Design review of a minibinder against a Bacteroides DUF4286 family protein

The site on this DUF4286 family protein from Bacteroides sp. poses a mixed chemical problem: strands bearing aromatic side chains run into loops bearing acidic ones, and a binder has to lie against both. All structures and binding outcomes here are computational estimates, and none has been measured.

Target sequence, possibly one domain of the protein: MMTIFNTTFFFAEAIAEKLRAELRTHWLKASTSLGVLPPLVLRMDAEEGVCRLAIQTYLQSPVEAERFEQEIASVLISYLTSMFGPEQFTAFSTIMEETEL

Starting binder, 92 residues: NRKERRIGKILAGMALVIRVLREFQRRHGGRRRFSAALQAELTAEVEAELREFLEEKAAQEEDMTEEELEEEIEEIIPILLDFLQWHIRQMQ

The two are predicted to dock like this:
């Protein structure tokens, strides 16, 4: 049973190239290093002109996910928010667990 | 331009929704599940914050009429409340 740390990034097209580079350098590197599987990067259709991207990090437990949130995700979101500003960037994280139907 | 300003307001509004939601969670013991009563309370708080935000932005903009502000509120707030509902569902 795996725990998924999912973060959805919402952003203006104008910052897309720079944001993707920052996510590759910082977020994806952390997700790859700390995850038990390679992270999944998903692009979703834009809504209302707002671009959307998700990164899913696979972790061993909810405890590891809470630690990732506190030590990695919150720090990186603060950094990105300071870099781009709220009119250009925001993000939301959700912790999910594998389950059965 | 006007389209870019609208997108920026939506993004800043999303950021505000997230901040209000996080603060609401903190006040209620960090819970991820909200009763119908708490969801209604959260929604009302978010809507009030969003209205104030759009009014403050309008006050900073040259040539924004009262009619244009009302149109913006009627257009943007439902989008942001839908965004809030999506997040509430993701948390549960």
């Amino acid at each position: 049973m795996m725990t998924i740390f999912n973060t959805t990034f919402f952003f203006a097209e104008a910052i897309a190239e720079k944001l993707r580079a920052e996510l590759r350098t910082h977020w994806l590197k952390a997700s790859t290093s700390l995850g038990v599987l390679p992270p999944l990067v998903l692009r979703m259709d834009a809504e209302e002109g707002v671009c959307r991207l998700a990164i899913q990090t696979y972790l061993q437990s909810p405890v590891e996910a809470e630690r990732f949130e506190q030590e990695i995700a919150s720090v990186l979101i603060s950094y990105l928010t300071s870099m781009f500003g709220p009119e250009q960037f925001t993000a939301f994280s959700t912790i999910m667990e594998e389950t059965e139907l | 331009n006007r389209k870019e300003r609208r997108i920026g307001k939506i993004l800043a509004g999303m950021a505000l929704v997230i901040r209000v939601l996080r603060e609401f969670q903190r006040r209620h013991g960090g819970r991820r599940r909200f009763s119908a009563a708490l969801q209604a309370e959260l929604t009302a708080e978010v809507e009030a914050e969003l209205r104030e935000f759009l009014e403050e932005k309008a006050a900073q903009e040259e040539d924004m009429t009262e009619e244009e502000l009302e149109e913006e509120i009627e257009e943007i707030i439902p989008i942001l409340l839908d965004f809030l509902q999506w997040h509430i569902r993701q948390m549960q």

In the starting model, the binder's first helix crosses the target's loops and reaches the strand residues F10 and F92, which the third helix also meets. Binder R6 and K57 form salt bridges with target E48 and E87, respectively. Each step makes a substitution in the parent sequence, the best design up to that point, and is compared with it.

1. The predicted effect of L to K at position 69 is favorable. Neither side chain keeps steady contact with the target from this spot on the third helix, so the contacts do not explain the gain. K69 joins the parent sequence.

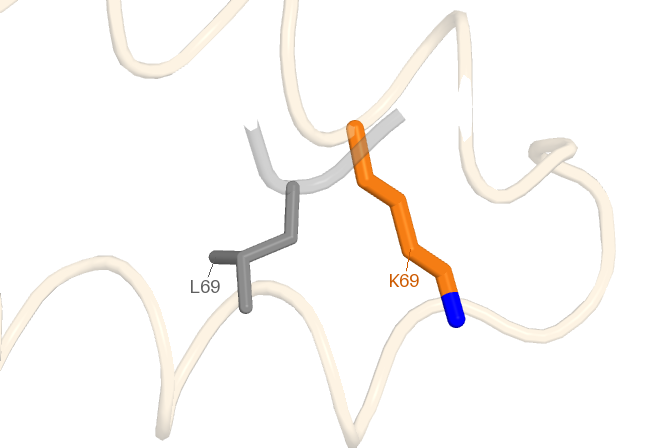
L to K at position 69, with the old side chain gray and the new one orange; target residues, blue in the close-ups, are too distant to appear here. These views use one predicted model apiece and draw its polar contacts as dashes; only those that persist from model to model count as bonds in the text.

2. With F to Y at position 83, predicted affinity falls. Binder F83, on the third helix, rests against target F10, whereas tyrosine only grazes F10 and F92. The added hydroxyl probably suits this nonpolar surface poorly and displaces the ring. F83 stays.

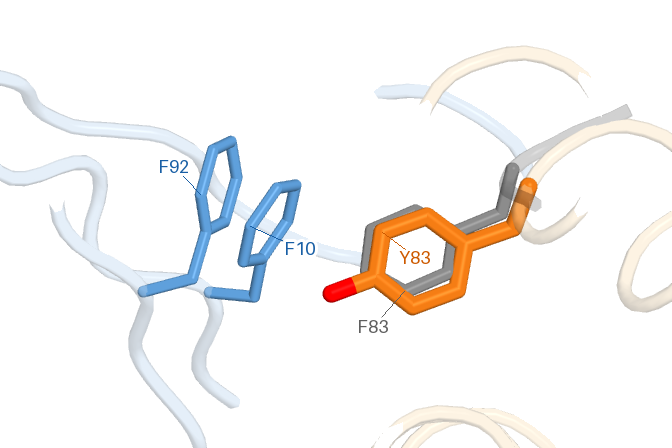
F to Y at position 83, with target F10 and F92.

3. The variant with L to H at position 11 is expected to be far less able to bind. Binder L11, on the first helix, nestles among target F10, F11, A12, V50, E87 and Q88. With histidine, no reliable bound arrangement emerges. A flat, polar ring may be a poor match for this partly hydrophobic hollow, and the substitution is dropped.

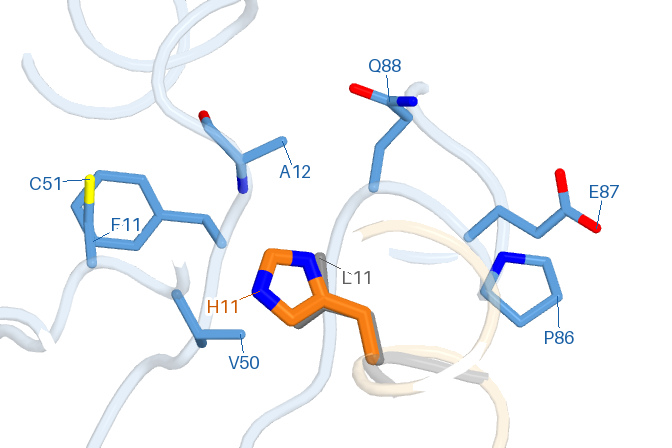
L to H at position 11, overlaid on the parent's pose, with target residues including F11, A12, V50 and E87.

4. K to R at position 57 seems neutral for predicted binding. Either side chain reaches from the second helix to form a salt bridge with target E87, suggesting that the two positive groups serve equally well. The parent keeps K57.

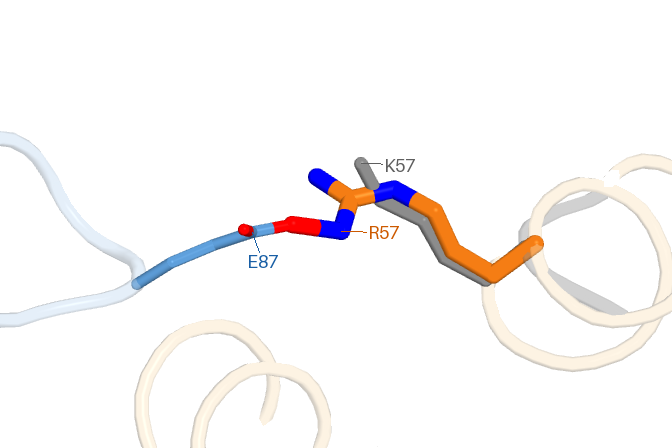
K to R at position 57, with target E87.

5. Changing I to A at position 18 produces weaker predicted binding. This first-helix position still touches target F92, and binder F83 and W86 gain contacts with target F92 and F10, respectively. These apparently do not make up for the smaller nonpolar surface that alanine offers the ring. I18 stays.

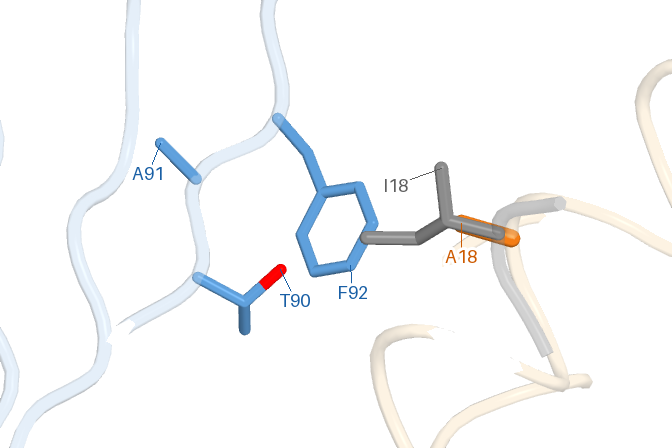
I to A at position 18, with target T90, A91 and F92.

6. The computed effect of L to K at position 11 is strongly detrimental. As with histidine, the model cannot place the binder with confidence. Although target E87 is nearby, the likely cost of burying a charge where leucine meets target F10, F11 and V50 may outweigh any attraction. Lysine is not kept.

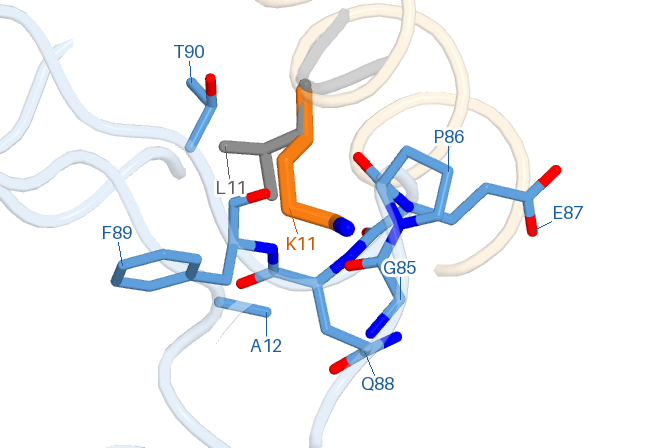
L to K at position 11, overlaid on the parent's pose, with target A12 and the stretch from G85 to T90.

7. With L to I at position 11, predicted affinity improves. Isoleucine keeps the contacts with target F11, A12, V50, E87 and Q88 and trades F10 for F89, while binder A12 no longer packs against target P86. The side chain remains aliphatic, and branching closer to the backbone may fit the hollow better. I11 is carried forward.

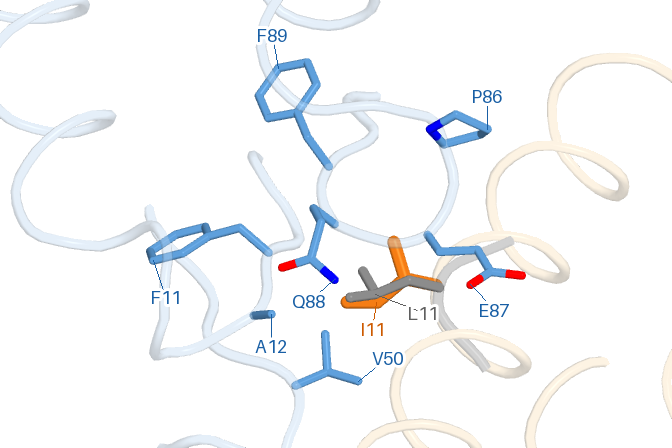
L to I at position 11, with target residues including F11, A12, V50 and F89.

8. A to P at position 12 is expected to leave the binder much less able to bind. Binder A12 makes a backbone-to-backbone hydrogen bond with target P86. Proline loses that bond, though it still touches target E87 and binder I11 gains contact with target T90. Proline has no amide hydrogen to donate and tends to distort helices, either of which could account for the loss. A12 stays.

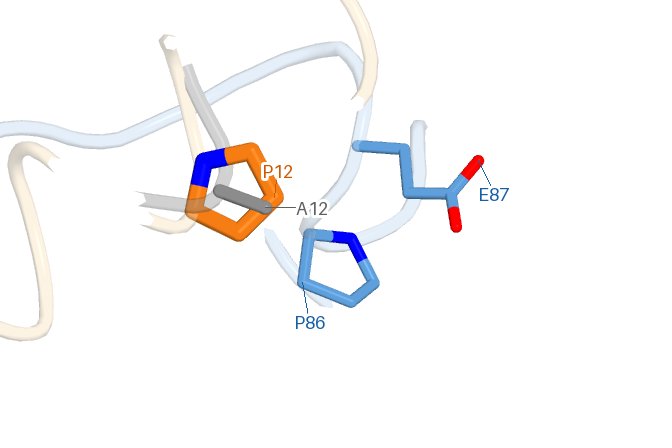
A to P at position 12, with target P86 and E87.

9. I to V at position 79 appears to make little difference to modelled binding. Both residues lean from the third helix onto target E48, so isoleucine's extra carbon seems dispensable. The parent is unchanged.

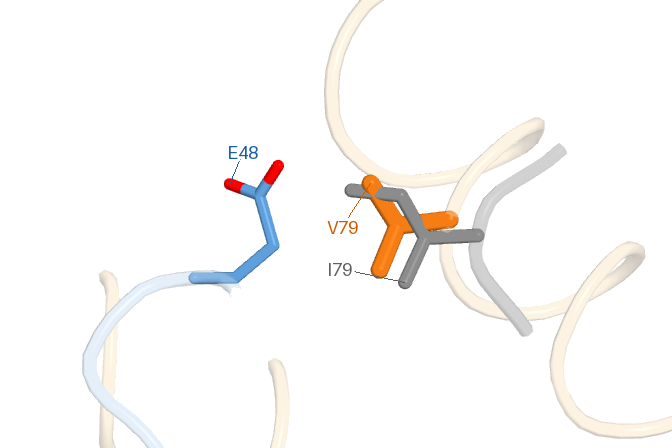
I to V at position 79, with target E48.

10. Changing I to V at position 7 leaves predicted binding essentially unaltered. Valine, like isoleucine, lies against target G49 from the first helix. Glycine leaves its backbone exposed, and the shorter nonpolar group seems enough to cover it. I7 stays.

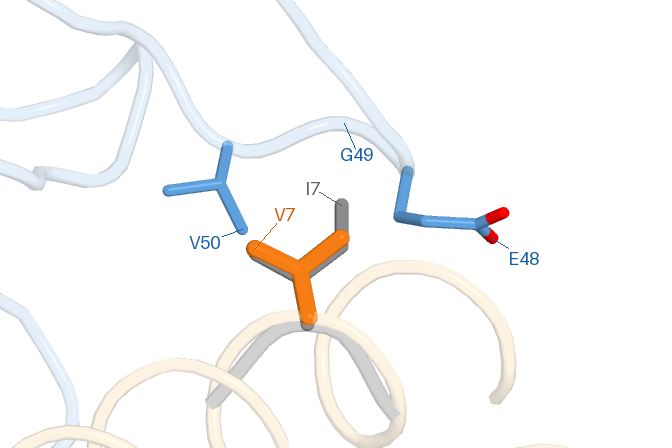
I to V at position 7, with target E48, G49 and V50.

11. The predicted effect of K to R at position 57, now in the parent containing I11, is again neutral. The salt bridge to target E87 persists with either residue, and K57 is retained.

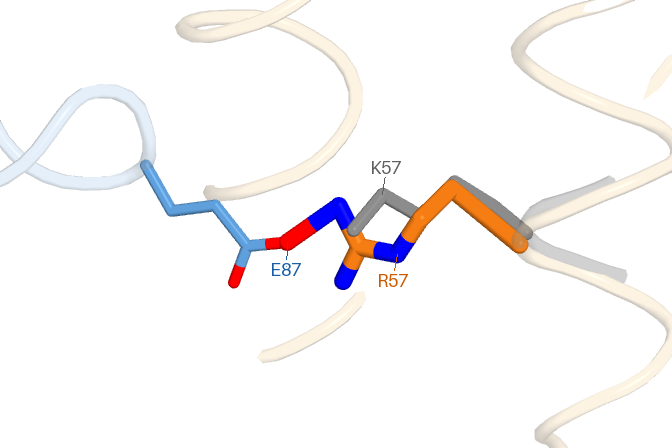
K to R at position 57, with target E87.

12. With I to N at position 7, predicted affinity drops sharply. Asparagine still contacts target G49, but binder E75 now sits near the like-charged target E48. Since the similarly sized valine is tolerated, the polar amide is a likelier cause than lost bulk, perhaps compounded by that repulsion. The substitution is discarded.

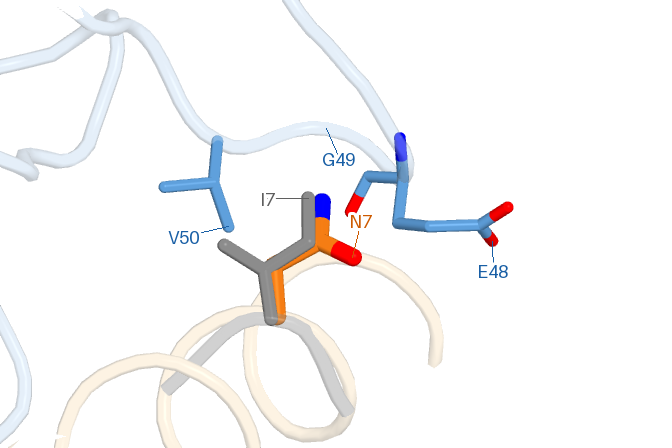
I to N at position 7, with target E48, G49 and V50.

13. The variant with A to V at position 15 is expected to bind far less well. Binder A15, on the first helix, only brushes target T90, and valine yields no dependable model of the complex. The helix may run too close to the strand to admit a branched side chain, so a faint contact need not mean spare room. A15 stays.

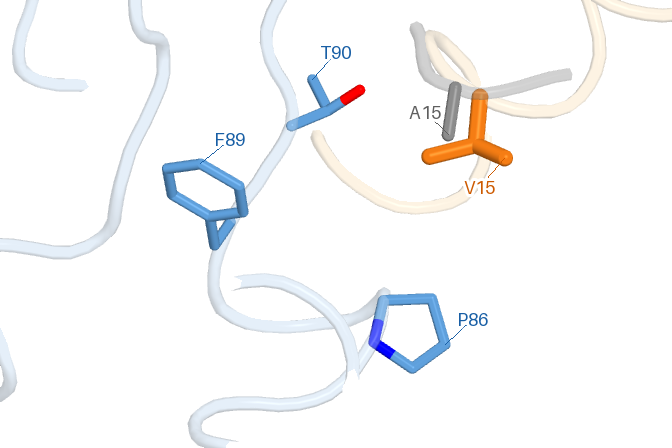
A to V at position 15, with target P86, F89 and T90.

14. R to E at position 32 looks neutral for computed binding. In this parent, the binder's loop residue R32 only skims target I95, and glutamate makes no lasting contact. The position seems too peripheral for a charge reversal to matter. R32 is kept.

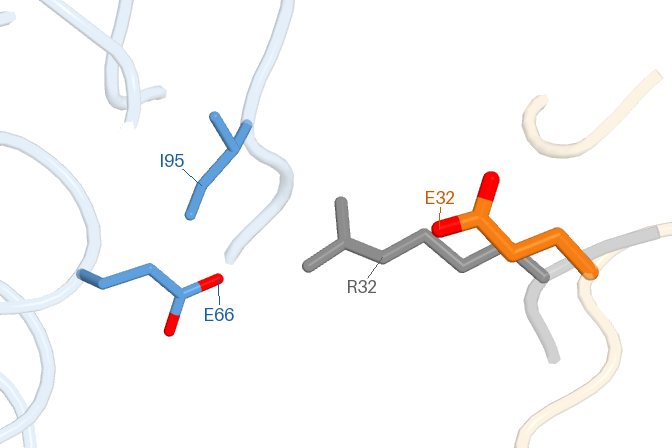
R to E at position 32, with target E66 and I95.

15. Changing H to L at position 87 produces much tighter predicted binding. Both residues meet target F92 from the third helix, but with leucine, binder W86 also settles onto target T8 and F10, and binder M91 onto target F92. Replacing a polar ring with an aliphatic side chain plausibly lets this end of the helix sit more fully on the aromatic patch. L87 enters the parent sequence.

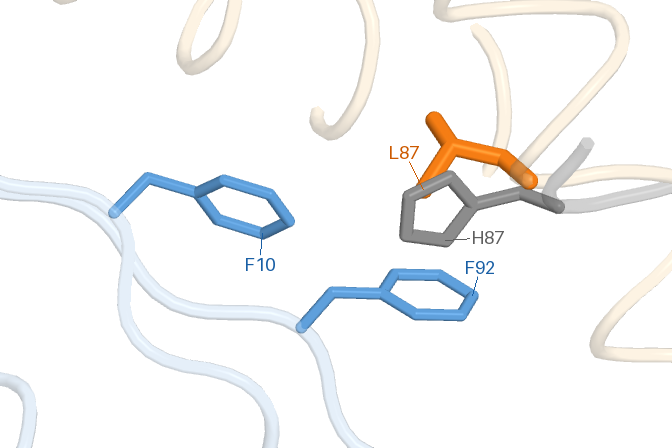
H to L at position 87, with target F10 and F92.

16. The predicted effect of I to V at position 11 is neutral. Valine holds target V50, E87, Q88 and F89 but gives up target F11 and A12, while binder A15 packs against target T90. That new contact may offset the lost reach, and valine shares isoleucine's branching and nonpolar character. I11 stays.

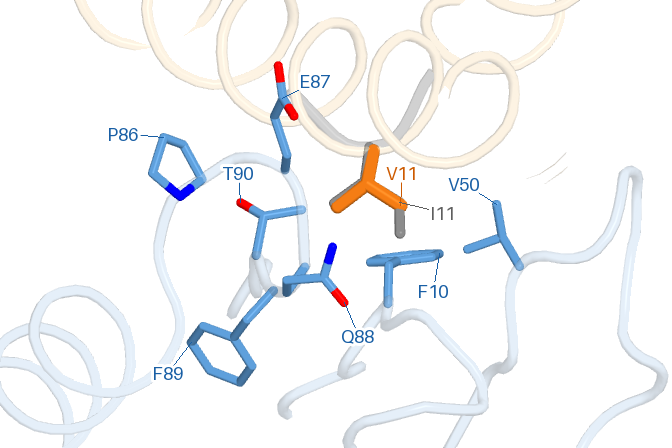
I to V at position 11, with target residues including V50, E87, Q88 and F89.

The best design overall carries L to K at position 69, L to I at position 11 and H to L at position 87. It is predicted to bind far better than the starting binder, and its interface is modelled with confidence.

Final sequence: NRKERRIGKIIAGMALVIRVLREFQRRHGGRRRFSAALQAELTAEVEAELREFLEEKAAQEEDMTEEEKEEEIEEIIPILLDFLQWLIRQMQ

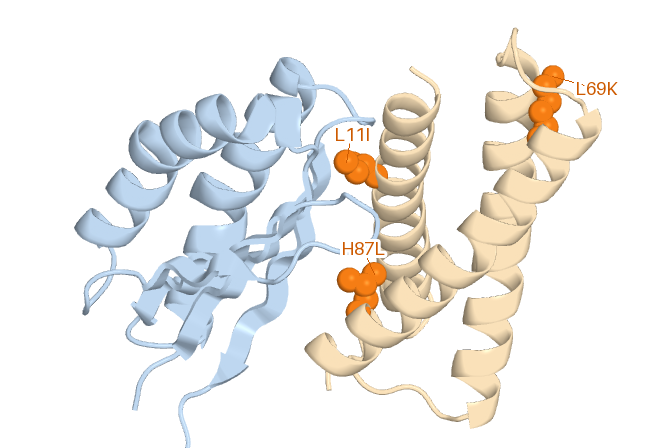
The final complex, with the target pale blue, the binder pale orange and the side chains changed from the start as orange spheres.

On the target's aromatic strands, the predictions favor broad nonpolar cover. In the final model, binder M14, F83 and W86 meet target F10, while binder I18, L21, R22, L87 and M91 meet target F92. Leucine is preferred to histidine at 87, phenylalanine to tyrosine at 83, and isoleucine to alanine at 18.

Toward the loops, they favor isoleucine or valine at binder positions 7 and 11, a small alanine at 15, and alanine at 12 with its backbone bond to target P86. Lysine or arginine at 57 pairs with target E87, and isoleucine or valine serves at 79. Binder R6's salt bridge to target E48 and the backbone hydrogen bonds from binder R22 and R32 to target S93 and I95 appear in the final model, but their worth there is untested. The changes to avoid, on these predictions, are polar or charged side chains at 7 and 11, proline at 12 and added bulk at 15.